A single tryptophan, carried on a strand, stands out in a binding site otherwise built from helices. It belongs to our target, a RelE/ParE family toxin from a type II toxin-antitoxin system of Bacteroides. The binder is a nanobody of 124 residues, numbered sequentially along its chain. All structures here are models, and every verdict on binding is a prediction drawn from the modeled interface, not a measurement.

Target sequence: MGIIWDYEALDDLEDILCYIEVQFSMKEARLFRQQIVHVTRNLCEFPFLGKVEPLLEDFKEMELRSIPVDRLCKLIYAVMNDNVFIIALWDTRRNPKTLEQESKGRLR

Starting nanobody: QVQLQESGGGLVQAGDSLRLSCAASGRTDSLNAMGWFRQAPGKEREFVAGIDLLLDAPHYADFVKGRFTISRDNVKNTVYLQMNSLKPEDTAVYYCAAKTRFRRIRNEENYDYWGQGTQVTVSS

At the outset, the binder's CDR2 covers the target's Trp5, Leu10 and Val37, and its Asp52 forms a salt bridge with target Arg33. In CDR3, Phe102 rests among target Leu17, Met26, Ala29, Arg30 and Arg33, while Arg104 pairs with target Asp11 and Asp15. All mutations are in the binder, and each variant is compared with the parent sequence, the best design so far.

The first variant combines Asn32Tyr in CDR1 with Phe102Leu in CDR3, and it ranks worse. Tyr32 keeps the backbone hydrogen bond to target Arg33 and adds packing there. Leu102 still reaches target Met26, Ala29 and Arg30 but loses Leu17 and Arg33. The smaller side chain may underfill this patch, though either mutation could be responsible.

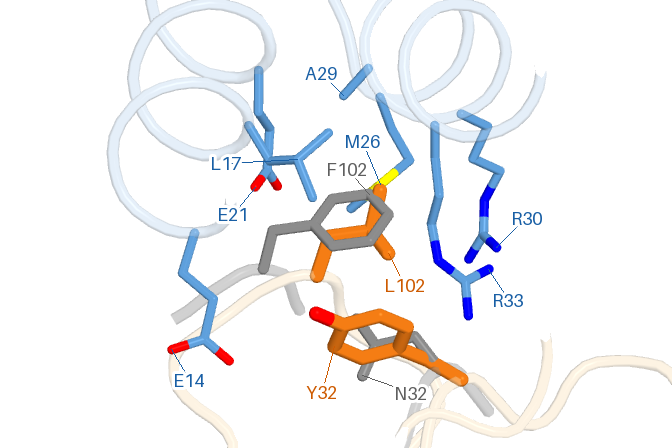
Phe102Leu and Asn32Tyr near target Leu17, Met26 and Arg33, with old side chains in gray, new ones in orange and target residues in blue. In every panel, a dashed line is a polar contact in that particular model; the discussion ignores those that don't recur across predictions.

Arg101Thr with Arg104Thr, both in CDR3, gives a predicted loss. Position 101 only grazes the target with either side chain. At 104, the salt bridges to target Asp11 and Asp15 give way to a hydrogen bond with Glu14. The likely cost is the removal of a positive charge from an acidic surface.

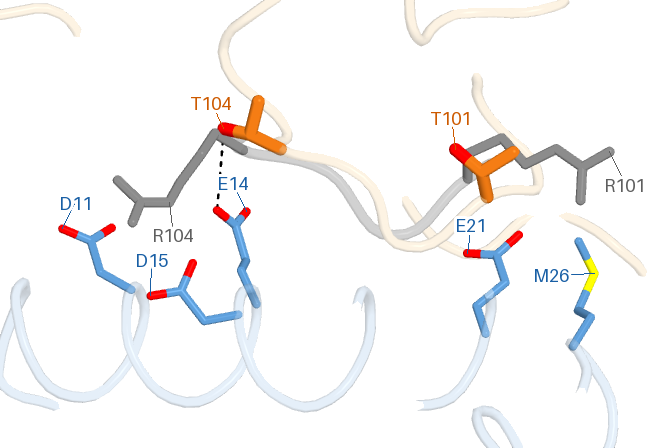
Arg104Thr and Arg101Thr, with target Asp11, Glu14, Asp15, Glu21 and Met26.

Arg103Lys is predicted to be tolerated, with essentially no change in rank. The arginine only brushes target Glu14, and the lysine brushes Glu14 and Cys18. The charge is conserved and little contact is at stake, so the parent sequence stays.

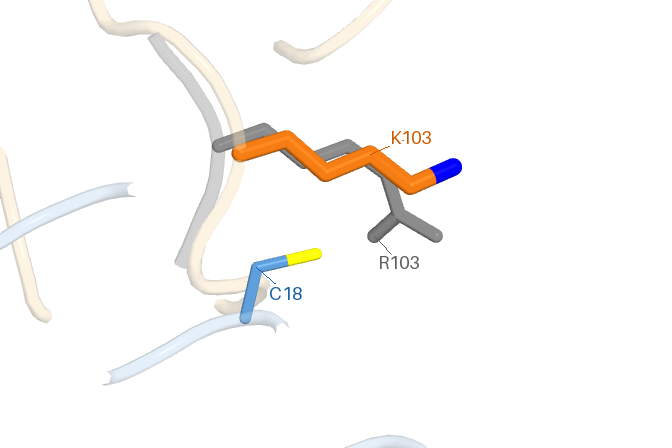
Arg103Lys beside target Cys18.

Further along CDR3, Ile105Gly and Asn107Pro together rank about level with the parent sequence and are not kept. Position 105 loses its backbone hydrogen bond to target Glu14, and 107 has no lasting contact before or after. Some packing shifts elsewhere, but neither original side chain appears essential.

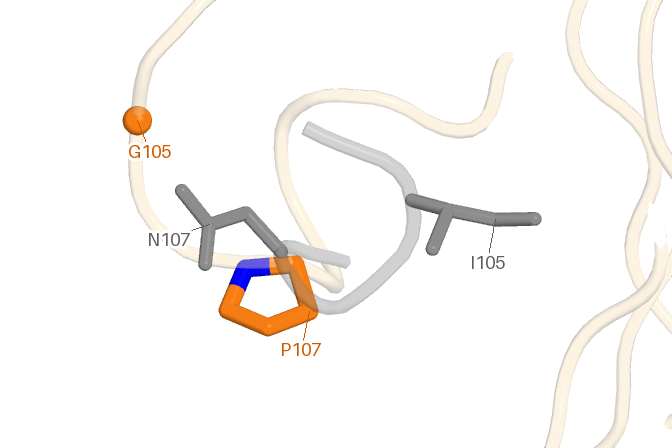
Ile105Gly and Asn107Pro, with the old binder laid onto the new pose and no target residue near enough to draw.

Leu55Tyr, in CDR2, is predicted to be severely damaging. The leucine nestles against target Trp5 and Val37, whereas with tyrosine the model cannot place the binder reliably. There are no trustworthy new contacts to read, but a bulky ring with a polar tip plausibly fits this hydrophobic spot poorly.

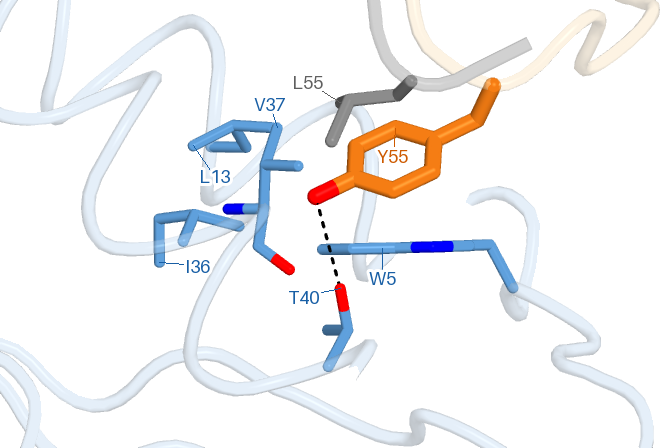
Leu55Tyr among target Trp5, Leu13, Ile36, Val37 and Thr40.

For Leu53Ala with Phe102Tyr, the predicted effect is negative. Position 53, in CDR2, stays at the fringe of target Arg33. Tyr102 keeps the packing of phenylalanine and adds hydrogen bonds to target Glu21 and Arg33, while binder Ile105 loses its bond to Glu14. The contacts do not readily explain the drop, and extra hydrogen bonds evidently guarantee nothing.

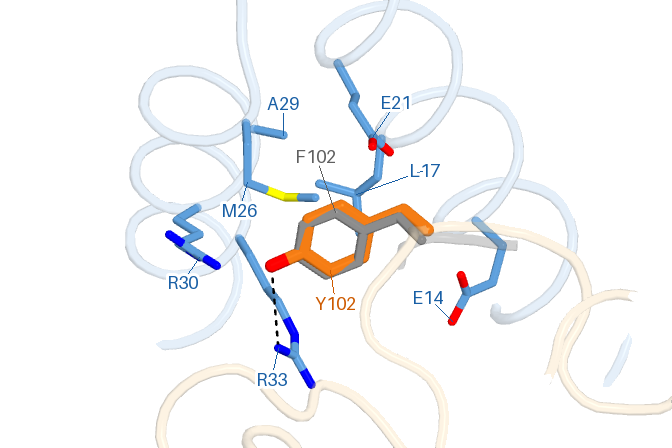
Phe102Tyr, with target Leu17, Glu21, Met26 and Arg33.

A variant carrying Asp52Glu and Phe102Gln is less likely to bind, by the model. Glu52 preserves the salt bridge to target Arg33, although binder Asn32 loses its backbone bond to that residue. Gln102 retains only Leu17 from the target patch that the ring covered, which makes lost nonpolar packing the leading suspect.

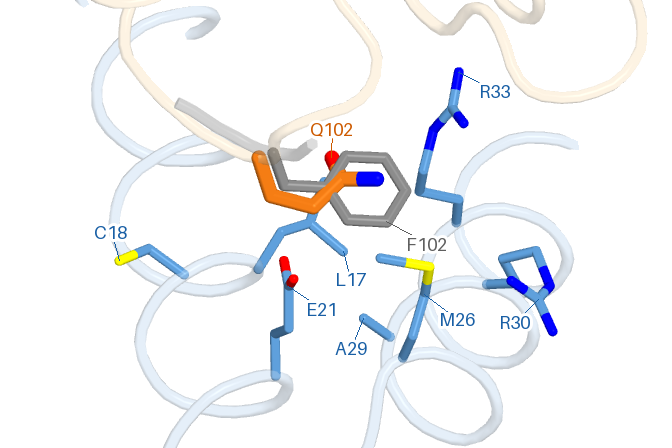
Phe102Gln, with target Leu17, Met26, Ala29, Arg30 and Arg33.

Pro58Leu with Phe102Ser ranks worse than the parent sequence. Position 58, in CDR2, remains peripheral. Ser102 touches target Leu17 and hydrogen bonds to Glu21, but leaves Met26, Ala29, Arg30 and Arg33, and binder Ala57 slips off target Trp5. A small polar group seems a poor substitute for a broad ring, though its effect is not isolated.

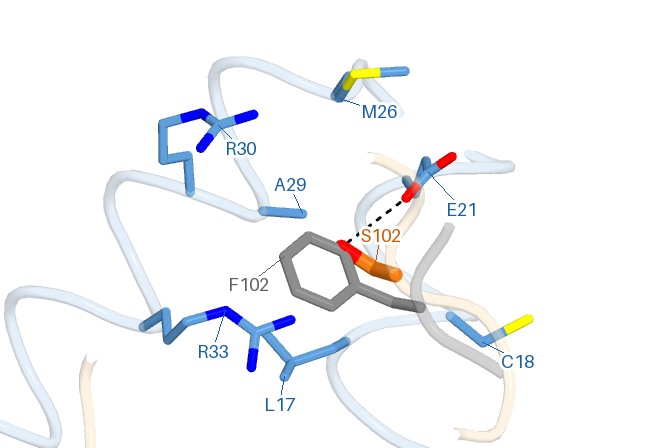
Phe102Ser, with target Leu17, Glu21, Met26 and Ala29.

Leu54Ala, in CDR2, brings a predicted gain and becomes the parent sequence. Leucine lies against target Arg33, Gln34 and Val37, while alanine keeps only Arg33. As the sole mutation, it earns the credit despite touching less. The contacts do not show why, though a smaller side chain may let the loop settle more comfortably.

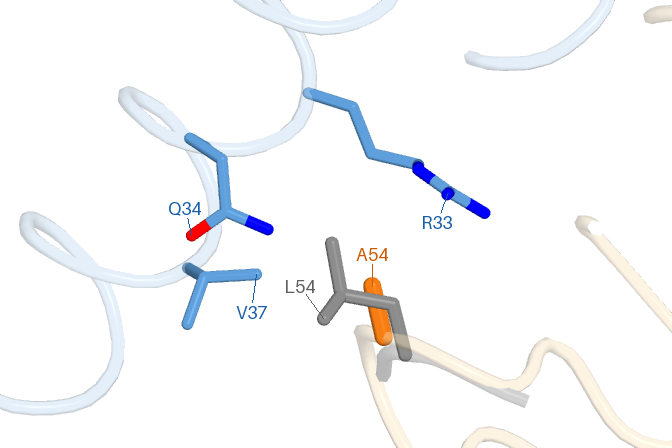
Leu54Ala, with target Arg33, Gln34 and Val37.

On this background, Asp52Asn with Arg103Leu is predicted to be advantageous, and both mutations are carried forward. Position 52 trades its salt bridge with target Arg33 for a hydrogen bond to target Glu14. Binder Asn32 and the backbone of Leu103 also bond to Glu14, and binder Lys99 forms a salt bridge with it, while backbone bonds to target Glu21, Arg30 and Arg33 are lost. Removing a negative charge at 52 may let this acidic residue settle among the binder's loops.

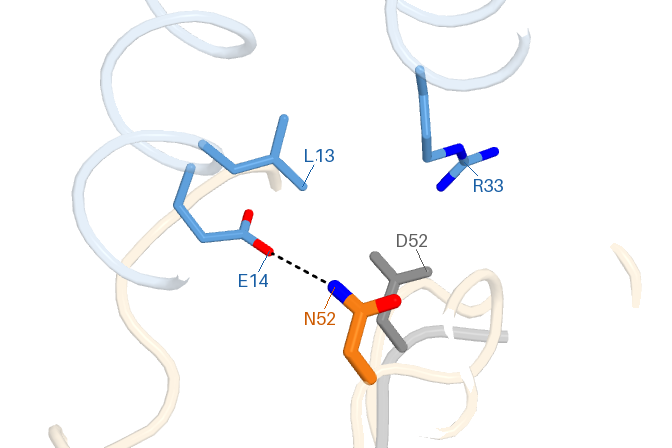
Asp52Asn, with target Leu13, Glu14 and Arg33.

The reversal Leu103Arg has a neutral predicted effect, so leucine stays. Both residues bond to target Glu14 through the backbone, which needs no particular side chain. This comparison points to Asp52Asn as the source of the preceding gain.

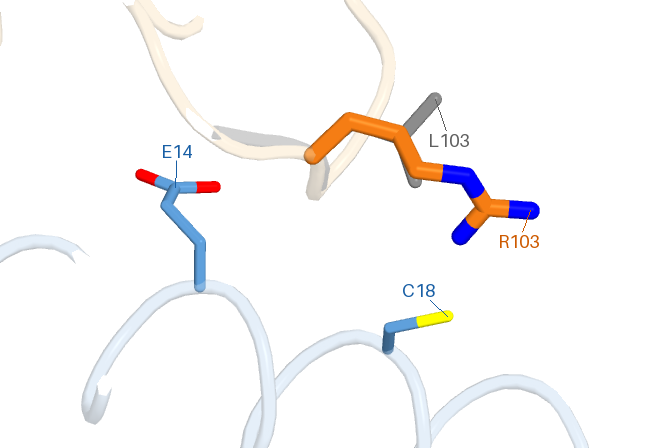
Leu103Arg beside target Glu14 and Cys18.

Leu55Arg with Arg104Lys produces a large predicted loss. In the parent sequence, Leu55 sits against target Trp5, Leu13 and Val37, and Arg104 pairs with Asp11 and Asp15. The variant has no dependable binding arrangement. Lysine at least keeps the charge at 104, so suspicion falls on placing an arginine in the hydrophobic spot that also disfavored tyrosine.

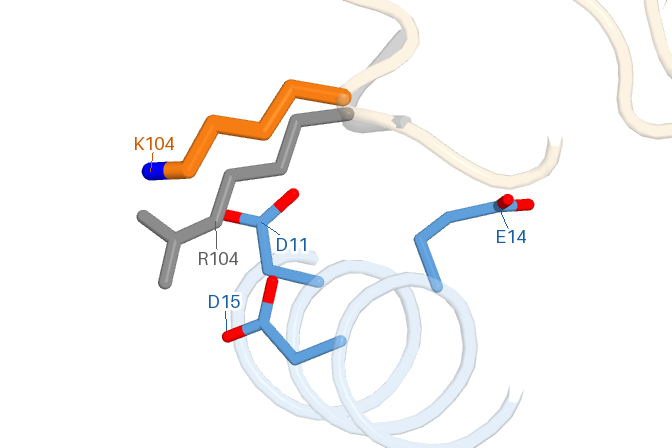
Arg104Lys near target Asp11, Glu14 and Asp15, with the variant laid onto the earlier design's pose.

Asn32Glu with Phe102Ile ranks far worse. Glu32 makes salt bridges with target Arg30 and Arg33, but the Glu14 bonds from binder positions 32, 52, 99 and 103 all vanish. Ile102 keeps target Leu17, Met26 and Ala29 while losing Cys18 and Glu21. An acid near Glu14 may disrupt the polar network, and thinner packing may add to the cost.

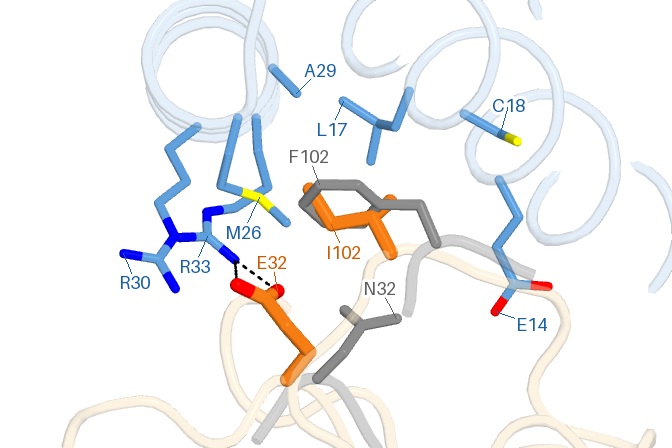
Phe102Ile and Asn32Glu, with target Glu14, Leu17, Met26, Arg30 and Arg33.

With Asn32Gly and Pro58Leu, the predicted effect is strongly negative. Glycine cannot replace the asparagine's hydrogen bonds to target Glu14 and Arg33. Leu58 makes only glancing contact, but nearby binder Tyr60 loses its backbone bond to target Tyr7. Both the missing amide and an altered CDR2 backbone could contribute.

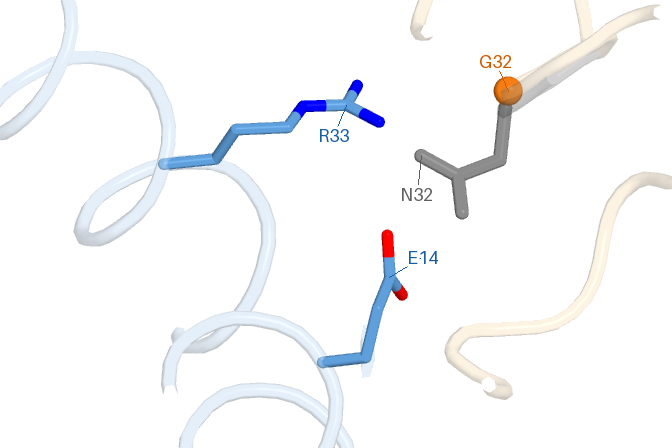
Asn32Gly, with target Glu14 and Arg33.

Asn52Tyr with Asp56Glu, both in CDR2, is more likely to bind, by the model, and this variant becomes the parent sequence. Tyr52 retains the hydrogen bond to target Glu14 and lays its ring against Leu10 and Glu14. Position 56 has no persistent contact with either acid. Tyrosine's combination of packing and polar bonding is the probable benefit, although it is not tested alone.

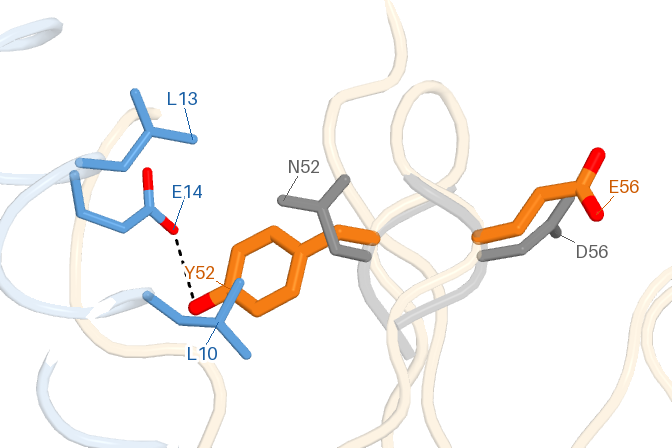
Asn52Tyr and Asp56Glu, with target Leu10, Leu13 and Glu14.

Tyr52Trp with Phe102Tyr is predicted to be highly damaging. The parent sequence holds target Leu10 and Glu14 with Tyr52, and the patch around Leu17 and Met26 with Phe102, but the variant cannot be positioned with confidence. Tryptophan is larger and lacks the hydroxyl, and Tyr102 has already featured in a weaker-ranking variant, so the blame cannot be divided.

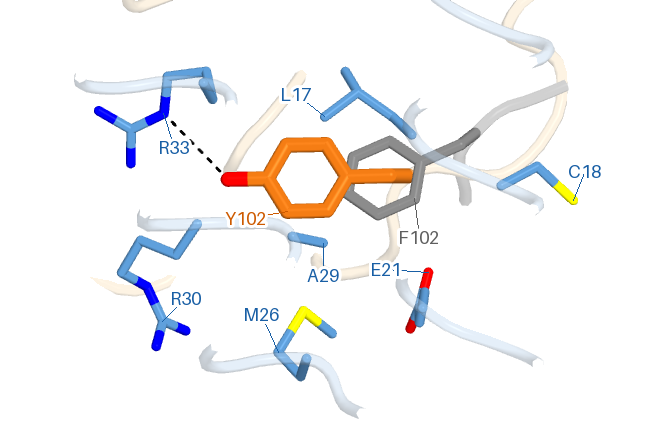
Phe102Tyr, with target Leu17, Cys18, Glu21, Met26 and Ala29.

The best design overall carries Asp52Tyr, Leu54Ala, Asp56Glu and Arg103Leu. It ranks far better than the start, and its interface is modeled with confidence.

Final nanobody: QVQLQESGGGLVQAGDSLRLSCAASGRTDSLNAMGWFRQAPGKEREFVAGIYLALEAPHYADFVKGRFTISRDNVKNTVYLQMNSLKPEDTAVYYCAAKTRFLRIRNEENYDYWGQGTQVTVSS

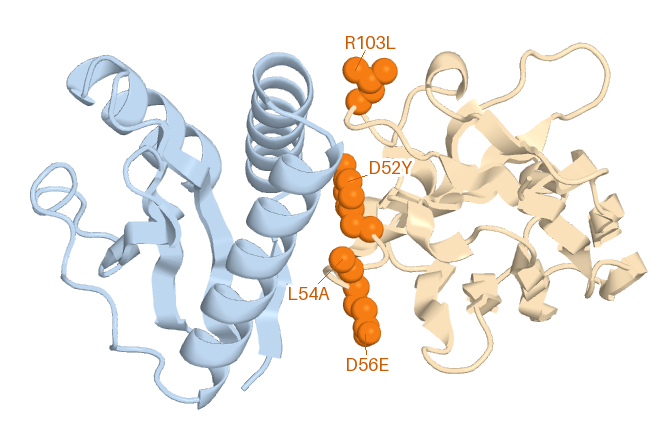
The whole final complex, with the target in pale blue, the binder in pale orange and side chains that differ from the start as orange spheres.

The predictions favor a binder that surrounds target Glu14 with polar partners and covers the hydrophobic patches on either side. Binder Asn32 and Tyr52 supply hydrogen bonds to Glu14, and Lys99 supplies the opposite charge. Leu55 and Ala57 cover target Trp5, with Leu55 also reaching Leu13, and Ala57 and Tyr52 reaching Leu10. Phe102 spans the patch around target Leu17, Met26 and Ala29. Arg104 and Arg106 meet the acidic stretch at target Asp11 and Asp15, while His59 and the backbone of framework Tyr60 hold target Tyr7.

On the binder, the model prefers an amide at 32, an uncharged hydrogen bond donor at 52, a small side chain at 54, leucine at 55 and arginine at 104, while 103 is permissive. It disfavors acids close to target Glu14 and larger polar or charged residues at 55. Phenylalanine is the safest choice at 102, since every variant replacing it ranks lower, although each also carries a second mutation.